The binder covers a mostly helical patch on a bacterial MerR family transcriptional regulator. Small side chains, a tyrosine and a valine offer packing surface there, alongside short stretches of loop and the charges of a lysine, an arginine and a glutamate.

Target sequence: MRMAELSTRSGTAVATIKYYQRENLLAGGERSGPNQALYAESHLERIRLIRGLTEVGGLSVAAVRRVLEAIDSELSLPETFEIAQHSVSATIDESAVSAKALARVDALTAGWHVSAANPGRLAAARVVDTFAEVGQTDARGWFDRYAAAALLAAEADIDELDARVDRAAKGETVVVGTVLGDKLFSGLRRAAQEHIAALRYGMPPEAAPEPAPGSAPEAAPDHTP

The starting design is a 63-residue minibinder that meets this patch with its first and third helices: SEENERAMDALVPDYHPVVDKGIKPSDADKVADLLRRADDLLAKVDDPPDRAMLHKMKARLTQ

Structure prediction before any mutation:
């Protein structure tokens, strides 16, 4: 396909596609003449990935370049996870969080194989510090239940990764699962809060949720708000 | 038009460095210039992907 069709099919301005090529996020088209390049379905797929990572995932162009380079270079899966996790995380020094909060997070993740520098560990510790500062407590296992939910989500991510046989497909699944999985989980948690609140505090009869197959709602399908 | 195409092609590389690291107070003149160029193009271009991009740029620049 030519540039005009690539732009229309991707919903992406020609100027943005040219910018992606200039920034080495997208390969050039195959030359077919002066000022004429042909693009394949793989270019369309790459543009959709870049747009998903930027527009939904919130990644900067520099962060997108790093994760695409990890995929294209076929880095090890642990290396790809590290790059992807840092791409969605603020940089936090261990010295910027309290020893008490770090100890609390380490207790919540007891028996987990997590590095001291893991950006999720440091981010969780900063949140624990903030909960304490605003006077909120976890006396009913609040944070332990969050850790259990995080483990379920991570197991689902790894199961999808294991289902891919191709190394490049595995690398892409790592990046997509890490970057967009955060957004998916956050959205589903807000919808689940509304659902549980409706069950506990009342809701209009017409809005009553339908039973999930095989059980009462636990992580039932829902819709964005 | 080729003039509109060149203006679009110049706008995108000028926009990203301003927003990718967070807009700073020292960027005020650059932000004003980018907004004016986006508005000028919105008056001239009809292509839906082009218009969507220009609207997203303006939203990001005005937060």
């Amino acid at each position: 396909m030519r540039m005009a069709e690539l732009s229309t099919r991707s919903g992406t301005a020609v100027a943005t596609i040219k910018y992606y090529q200039r920034e080495n996020l997208l390969a050039g088209g195959e030359r077919s003449g002066p000022n004429q390049a042909l693009y394949a379905e793989s270019h369309l797929e790459r543009i959709r990935l870049i747009r998903g990572l930027t527009e939904v995932g919130g990644l900067s162009v520099a962060a997108v370049r790093r994760v695409l380079e990890a995929i294209d270079s076929e880095l090890s899966l642990p290396e790809t996870f590290e790059i992807a996790q840092h791409s969605v995380s603020a940089t936090i020094d261990e010295s910027a969080v309290s020893a008490k909060a770090l100890a609390r997070v380490d207790a919540l993740t007891a028996g987990w194989h997590v590095s001291a520098a893991n950006p999720g560990r440091l981010a969780a510790a900063r949140v624990v510090d903030t909960f304490a500062e605003v006077g909120q407590t976890d006396a009913r296992g609040w944070f332990d239940r969050y850790a259990a939910a995080a483990l379920l989500a991570a197991e689902a991510d790894i199961d999808e990764l294991d289902a891919r046989v191709d190394r490049a497909a595995k690398g892409e699944t790592v990046v997509v699962g890490t970057v967009l999985g955060d957004k998916l989980f956050s959205g589903l948690r807000r919808a689940a809060q509304e659902h549980i609140a409706a069950l506990r505090y009342g809701m209009p009869p017409e809005a009553a949720p339908e039973p999930a197959p095989g059980s009462a709602p636990e992580a039932a399908p829902d819709h964005t708000p | 038009s080729e003039e509109n195409e060149r203006a679009m092609d110049a706008l995108v590389p000028d926009y990203h460095p301003v927003v990718d690291k967070g807009i700073k107070p020292s960027d005020a003149d650059k932000v004003a210039d980018l907004l004016r160029r986006a508005d000028d193009l919105l008056a001239k271009v009809d292509d839906p992907p082009d218009r969507a991009m220009l609207h997203k740029m303006k939203a990001r620049l005005t937060q």

All structures and outcomes here are computed rather than measured, so read every change in binding as a prediction. Each candidate is made from the baseline, the best design so far, and compared with it.

## Candidate 1

Q: In the binder's first helix, Glu5 has no steady target contact and Met8 only grazes target Ala15. What follows from mutating Glu5 to Gln and Met8 to Val?

A: Predicted binding is far weaker, and the baseline stays. The model cannot place the binder reliably, and the sparse original contacts do not explain why. Valine's poor fit to helices may contribute, but the two mutations are not separated.

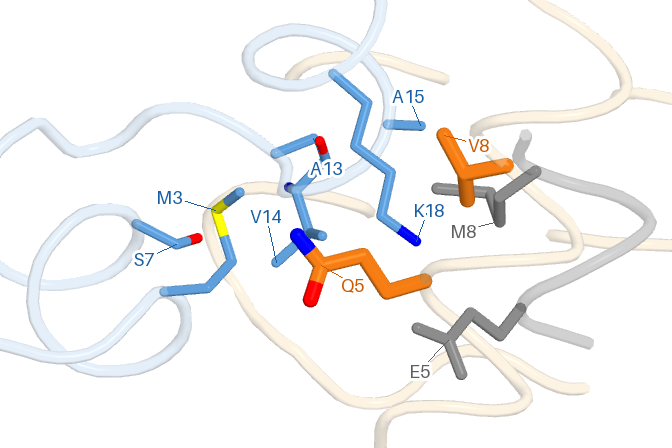
Glu5 to Gln and Met8 to Val are laid onto the earlier pose near target Ala13, Val14, Ala15 and Lys18, with old side chains gray, new ones orange and target residues blue. Here and below, any dashes link polar atoms that lie close in one sampled model; the text follows the consensus of the predictions, so the two can differ.

## Candidate 2

Q: Further along that helix, His16 rests against target Tyr19 and Val61, and Asp20 against target Ser60. How does the binder fare with His16 to Leu and Asp20 to Ile?

A: Computed binding drops sharply, so neither mutation is kept. No dependable bound arrangement emerges. Losing a ring, losing a carboxylate, or both could be responsible.

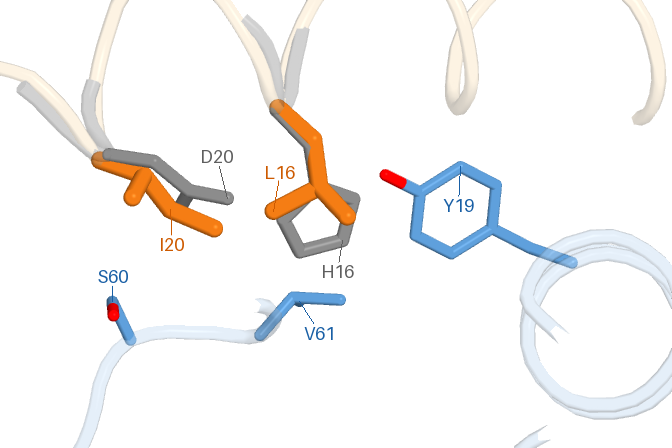
His16 to Leu and Asp20 to Ile are overlaid on the earlier pose beside target Tyr19, Ser60 and Val61.

## Candidate 3

Q: Binder Asp20 lies against Ser60, in a target loop. What does Asp20 to Ser do alone?

A: It brings a large predicted loss and is discarded. The binder's placement becomes uncertain. Serine is still polar, which suggests that this site needs something more particular to aspartate, such as its charge or reach.

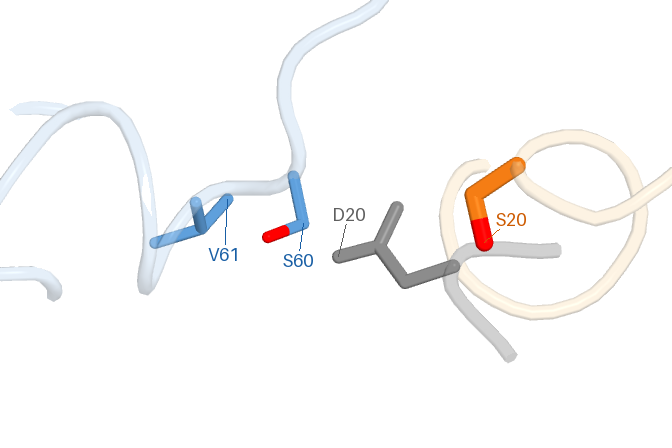
Asp20 to Ser is shown with target Ser60 and Val61.

## Candidate 4

Q: Asp9, in the binder's first helix, touches target Lys18 and forms a salt bridge with it. What is the effect of Asp9 to Trp?

A: Predicted affinity falls steeply, leaving the baseline unchanged. The model finds no convincing complex. Tryptophan cannot pair with lysine's positive charge, and its extra surface probably does not make up for that.

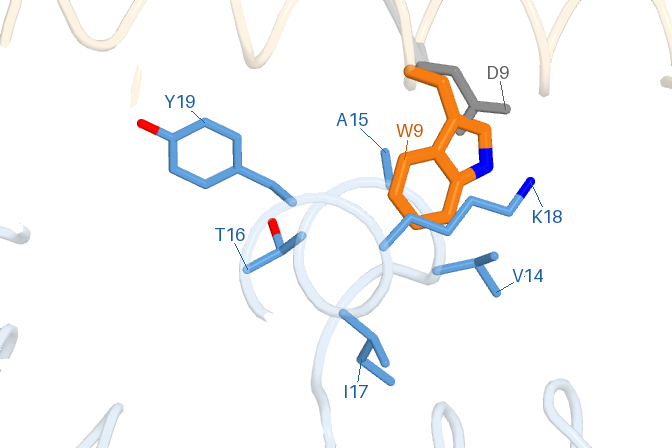
Asp9 to Trp is placed on the earlier pose near target Ala15, Lys18 and Tyr19.

## Candidate 5

Q: In the binder's third helix, Met53 sits against Ala13 in a target loop. What happens with Met53 to Ala?

A: Predicted binding is stronger, and this becomes the baseline. Ala53 hardly reaches target Ala13, but binder Met8 now settles against target Ala15. A smaller side chain may let the binder seat itself better over the loop.

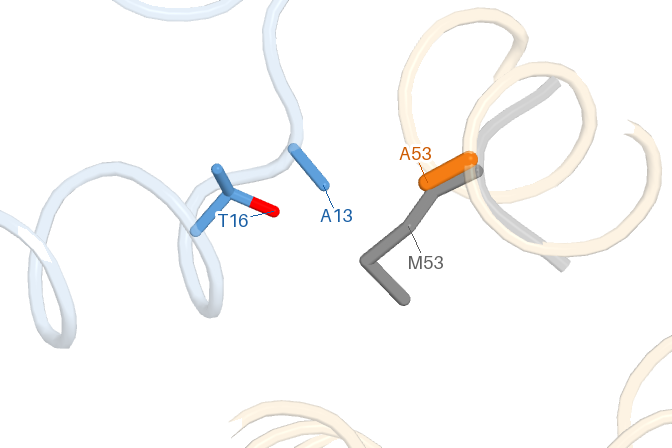
Met53 to Ala appears beside target Ala13 and Thr16.

## Candidate 6

Q: Binder Asp9 pairs with target Lys18. Lys56, in the third helix, forms a salt bridge with target Glu55, close to the like charge of target Arg51. What comes of Asp9 to Pro with Lys56 to Arg?

A: The pair gives a large predicted loss and is dropped. There is no trustworthy pose to inspect. Proline is the likelier cause, since it removes a charge and tends to disrupt helices, whereas arginine preserves lysine's charge.

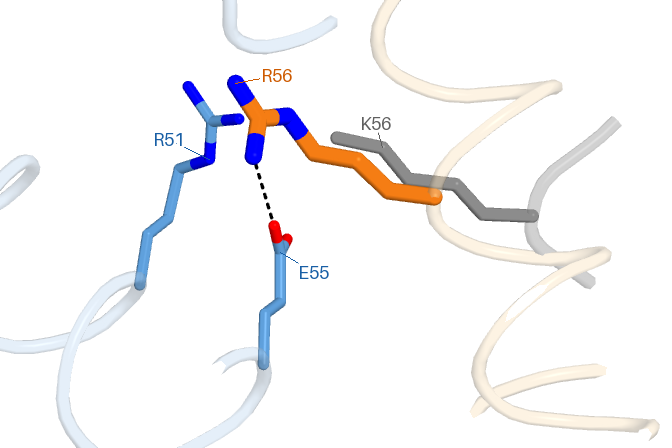
Lys56 to Arg is shown with target Arg51 and Glu55.

## Candidate 7

Q: In this baseline, binder Asp20 touches target Ser60 and hydrogen-bonds to the backbone of target Val61, while Asp9 pairs with target Lys18. How do Asp9 to Lys and Asp20 to Glu affect the design?

A: Computed binding goes far down, and both aspartates stay. The binder has no well-defined position. Lysine would probably repel target Lys18, and glutamate may be too long for the backbone hydrogen bond, though their shares are unknown.

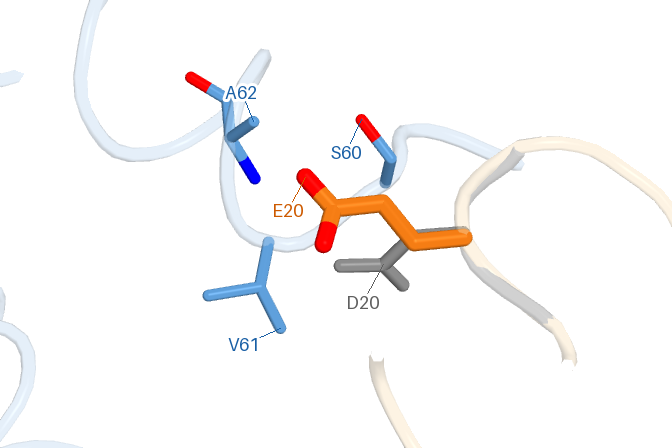
Asp20 to Glu is superimposed on the earlier pose near target Ser60, Val61 and Ala62.

## Candidate 8

Q: In the binder's third helix, Pro49 lies on target loop residues Gly11 and Thr12, and Ala53 skims target Ala13. What results from Pro49 to Ala and Ala53 to Leu?

A: Predicted affinity falls, so the baseline stands. Ala49 shifts to target Ala13, which Leu53 also contacts, and binder Met8 loses its packing against target Ala15. Renewed bulk at position 53 is a plausible cause, as methionine there also fares worse than alanine.

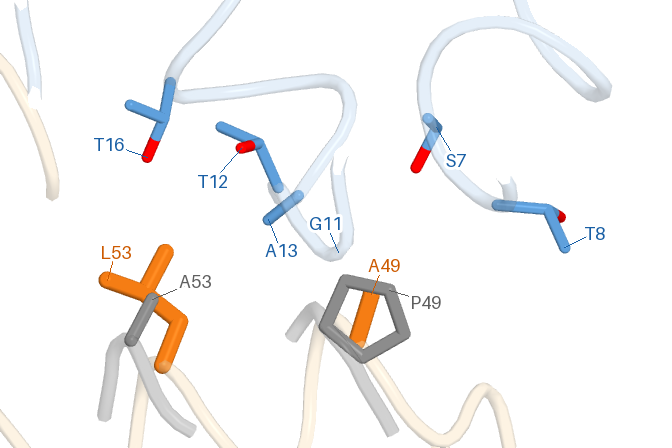
Pro49 to Ala and Ala53 to Leu appear with target Gly11, Thr12, Ala13 and Thr16.

## Candidate 9

Q: Binder Asp20 meets target Ser60 and the Val61 backbone, while Asp50, in the third helix, only brushes target Ala13 and Val14. What do Asp20 to Tyr and Asp50 to Asn do?

A: Predicted binding is much weaker, and neither is carried forward. The modelled complex is unreliable. Replacing the short carboxylate at position 20 with a bulky ring probably matters most, although the charge lost at position 50 could contribute.

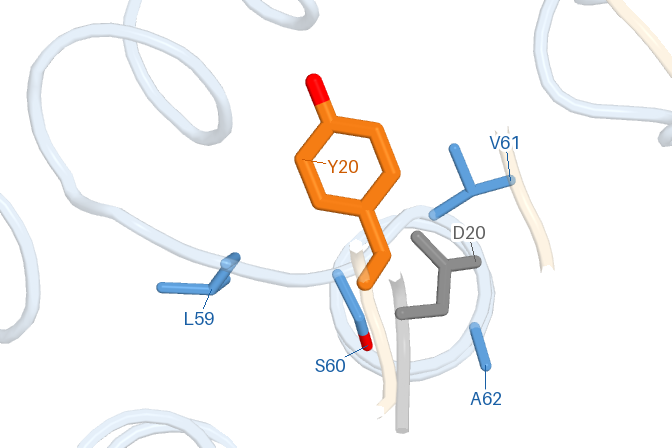
Asp20 to Tyr is laid onto the earlier pose beside target Leu59, Ser60, Val61 and Ala62.

## Candidate 10

Q: Binder Asp9 makes its salt bridge with target Lys18. How does Asp9 to Ala compare with the baseline?

A: By the model, this candidate is far less likely to bind, and it is set aside. No clear docking position is found. Alanine is small and suits helices, so the missing negative charge is a better explanation than crowding or helix damage.

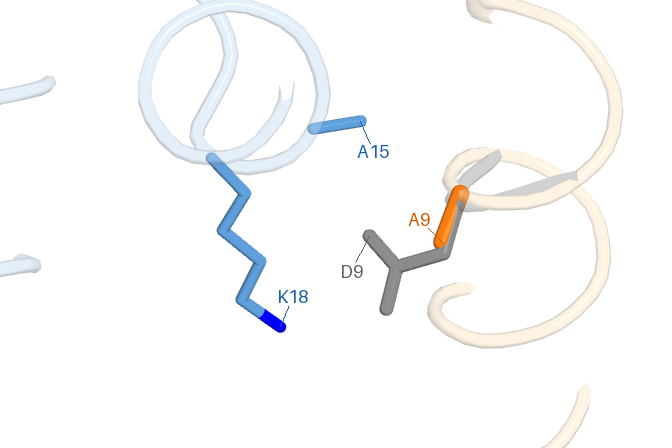
Asp9 to Ala is overlaid on the earlier pose with target Ala15 and Lys18.

## Candidate 11

Q: Binder His16 now rests on target Tyr19, and Lys56 pairs with target Glu55 near Arg51. What follows from His16 to Phe and Lys56 to Arg?

A: Computed binding goes up, and both mutations enter the baseline. Phe16 contacts target Thr16, Tyr19 and Val61. Arg56, still near target Arg51, keeps the salt bridge and also lies against Glu55, while binder Met8 eases off target Ala15. A nonpolar ring may suit the tyrosine and valine, and arginine's broad tip may engage the glutamate better, but neither can be credited alone.

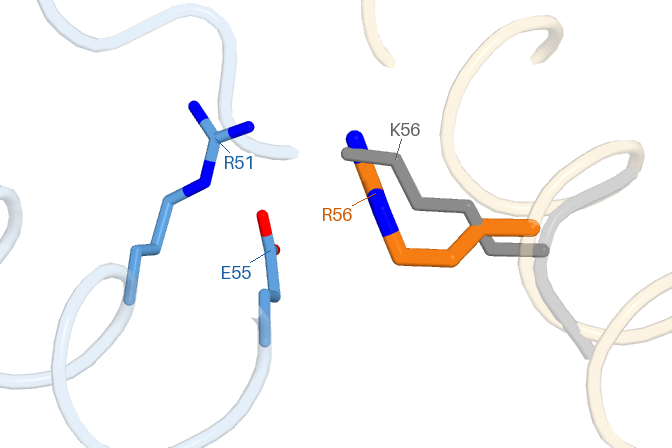
Lys56 to Arg appears beside target Arg51 and Glu55.

## Candidate 12

Q: Binder Phe16 touches target Thr16, Tyr19 and Val61. Asp20 lies against target Ser60 and Val61 and keeps its backbone hydrogen bond. What happens with Phe16 to Leu and Asp20 to Glu?

A: Predicted affinity falls a long way, and the baseline is retained. The model cannot settle on a pose. Glutamate's extra length may misplace the carboxylate, and leucine lacks a flat ring. Both leucine candidates at position 16 also mutate Asp20, so leucine's own effect is unknown.

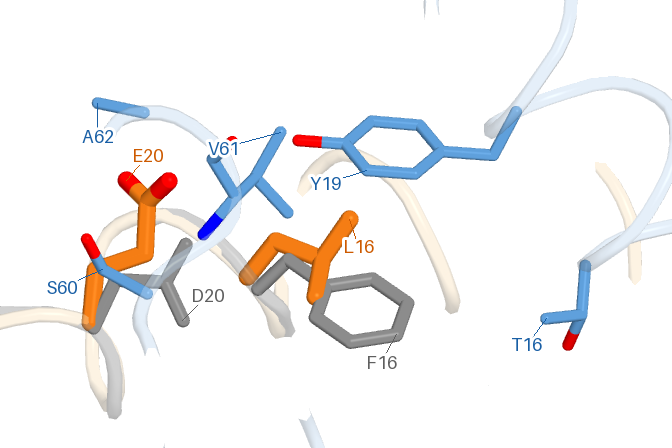
Phe16 to Leu and Asp20 to Glu are placed on the earlier pose near target Thr16, Tyr19, Ser60 and Val61.

## Candidate 13

Q: Binder Met8 makes only glancing contact with target Ala13 and Ala15. What is the effect of Met8 to Phe?

A: The result is a large predicted loss, so methionine stays. Phe8 presses against both alanines, but binder Phe16 loses contact with target Thr16. The rigid ring may wedge the first helix out of position, at a cost greater than the value of its new packing.

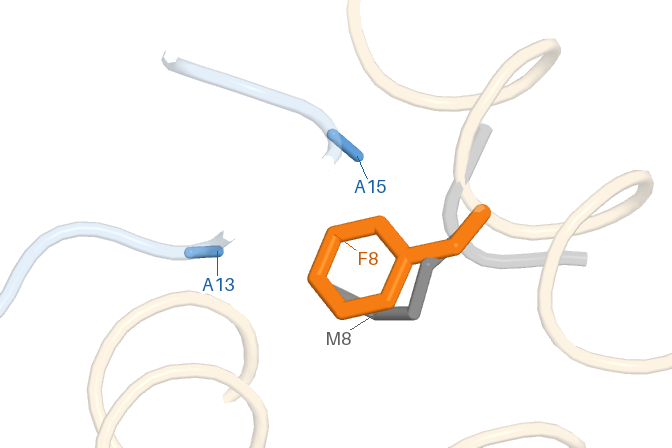
Met8 to Phe is shown with target Ala13 and Ala15.

## Candidate 14

Q: Binder Arg56 lies against target Glu55 and forms a salt bridge with it, near target Arg51. How does Arg56 to His fare?

A: Computed binding goes down sharply, and arginine is kept. The bound position is no longer credible. Histidine is shorter and mostly uncharged at neutral pH, so it probably cannot sustain the salt bridge that lysine and arginine both make.

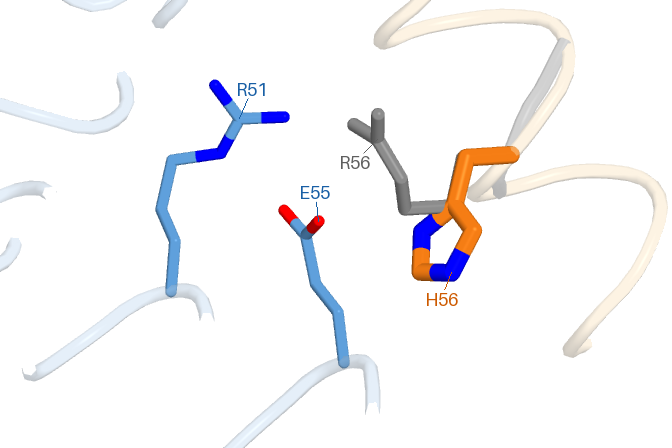
Arg56 to His is superimposed on the earlier pose beside target Arg51 and Glu55.

## Candidate 15

Q: Binder Phe16 contacts target Thr16, Tyr19 and Val61, and Pro49 covers target Gly11 and Thr12. What comes of Phe16 to Tyr with Pro49 to Ala?

A: Predicted affinity rises, and both mutations are kept. Tyr16 retains target Tyr19 and Val61 but not Thr16, while Ala49 still covers Gly11 and Thr12. These contacts do not explain the gain, and neither mutation is tested alone.

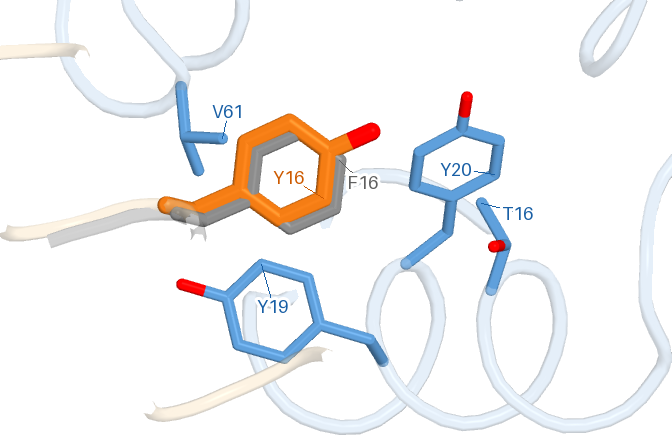
Phe16 to Tyr appears with target Thr16, Tyr19, Tyr20 and Val61.

## The design and its target

Candidate 15 is the best overall, with far stronger predicted binding than the start and a confidently modelled interface. Its net mutations are His16 to Tyr, Pro49 to Ala, Met53 to Ala and Lys56 to Arg.

Final sequence: SEENERAMDALVPDYYPVVDKGIKPSDADKVADLLRRADDLLAKVDDPADRAALHRMKARLTQ

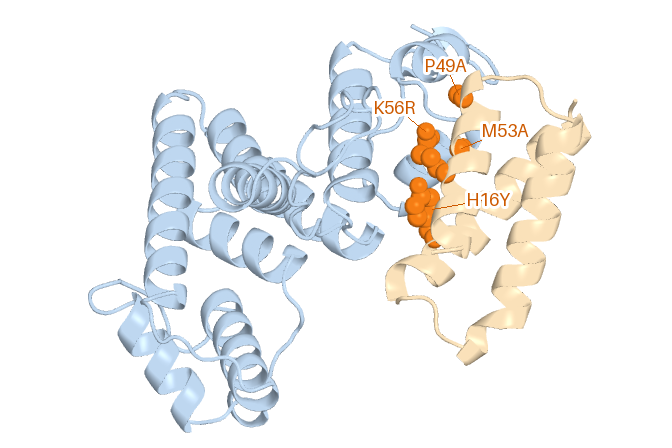
The whole final complex has the target in pale blue and the binder in pale orange, with side chains that differ from the start as orange spheres.

The predictions favor three polar anchors on the binder: Asp9 facing target Lys18, Asp20 at target Ser60 and the Val61 backbone, and a long, positive side chain at position 56 facing target Glu55. They also favor an aromatic ring at position 16 against target Tyr19 and Val61, though phenylalanine and tyrosine each arrive with another mutation. Binder Val12 and Pro13 add packing around target Tyr19 but are never varied.

Near the target loop from Gly11 to Ala13, the predictions favor modest size: alanine at binder position 53, with alanine also acceptable at 49, and flexible Met8 beside target Ala15. They argue against bulk at 53, phenylalanine at 8, giving up either salt bridge, or replacing Asp20.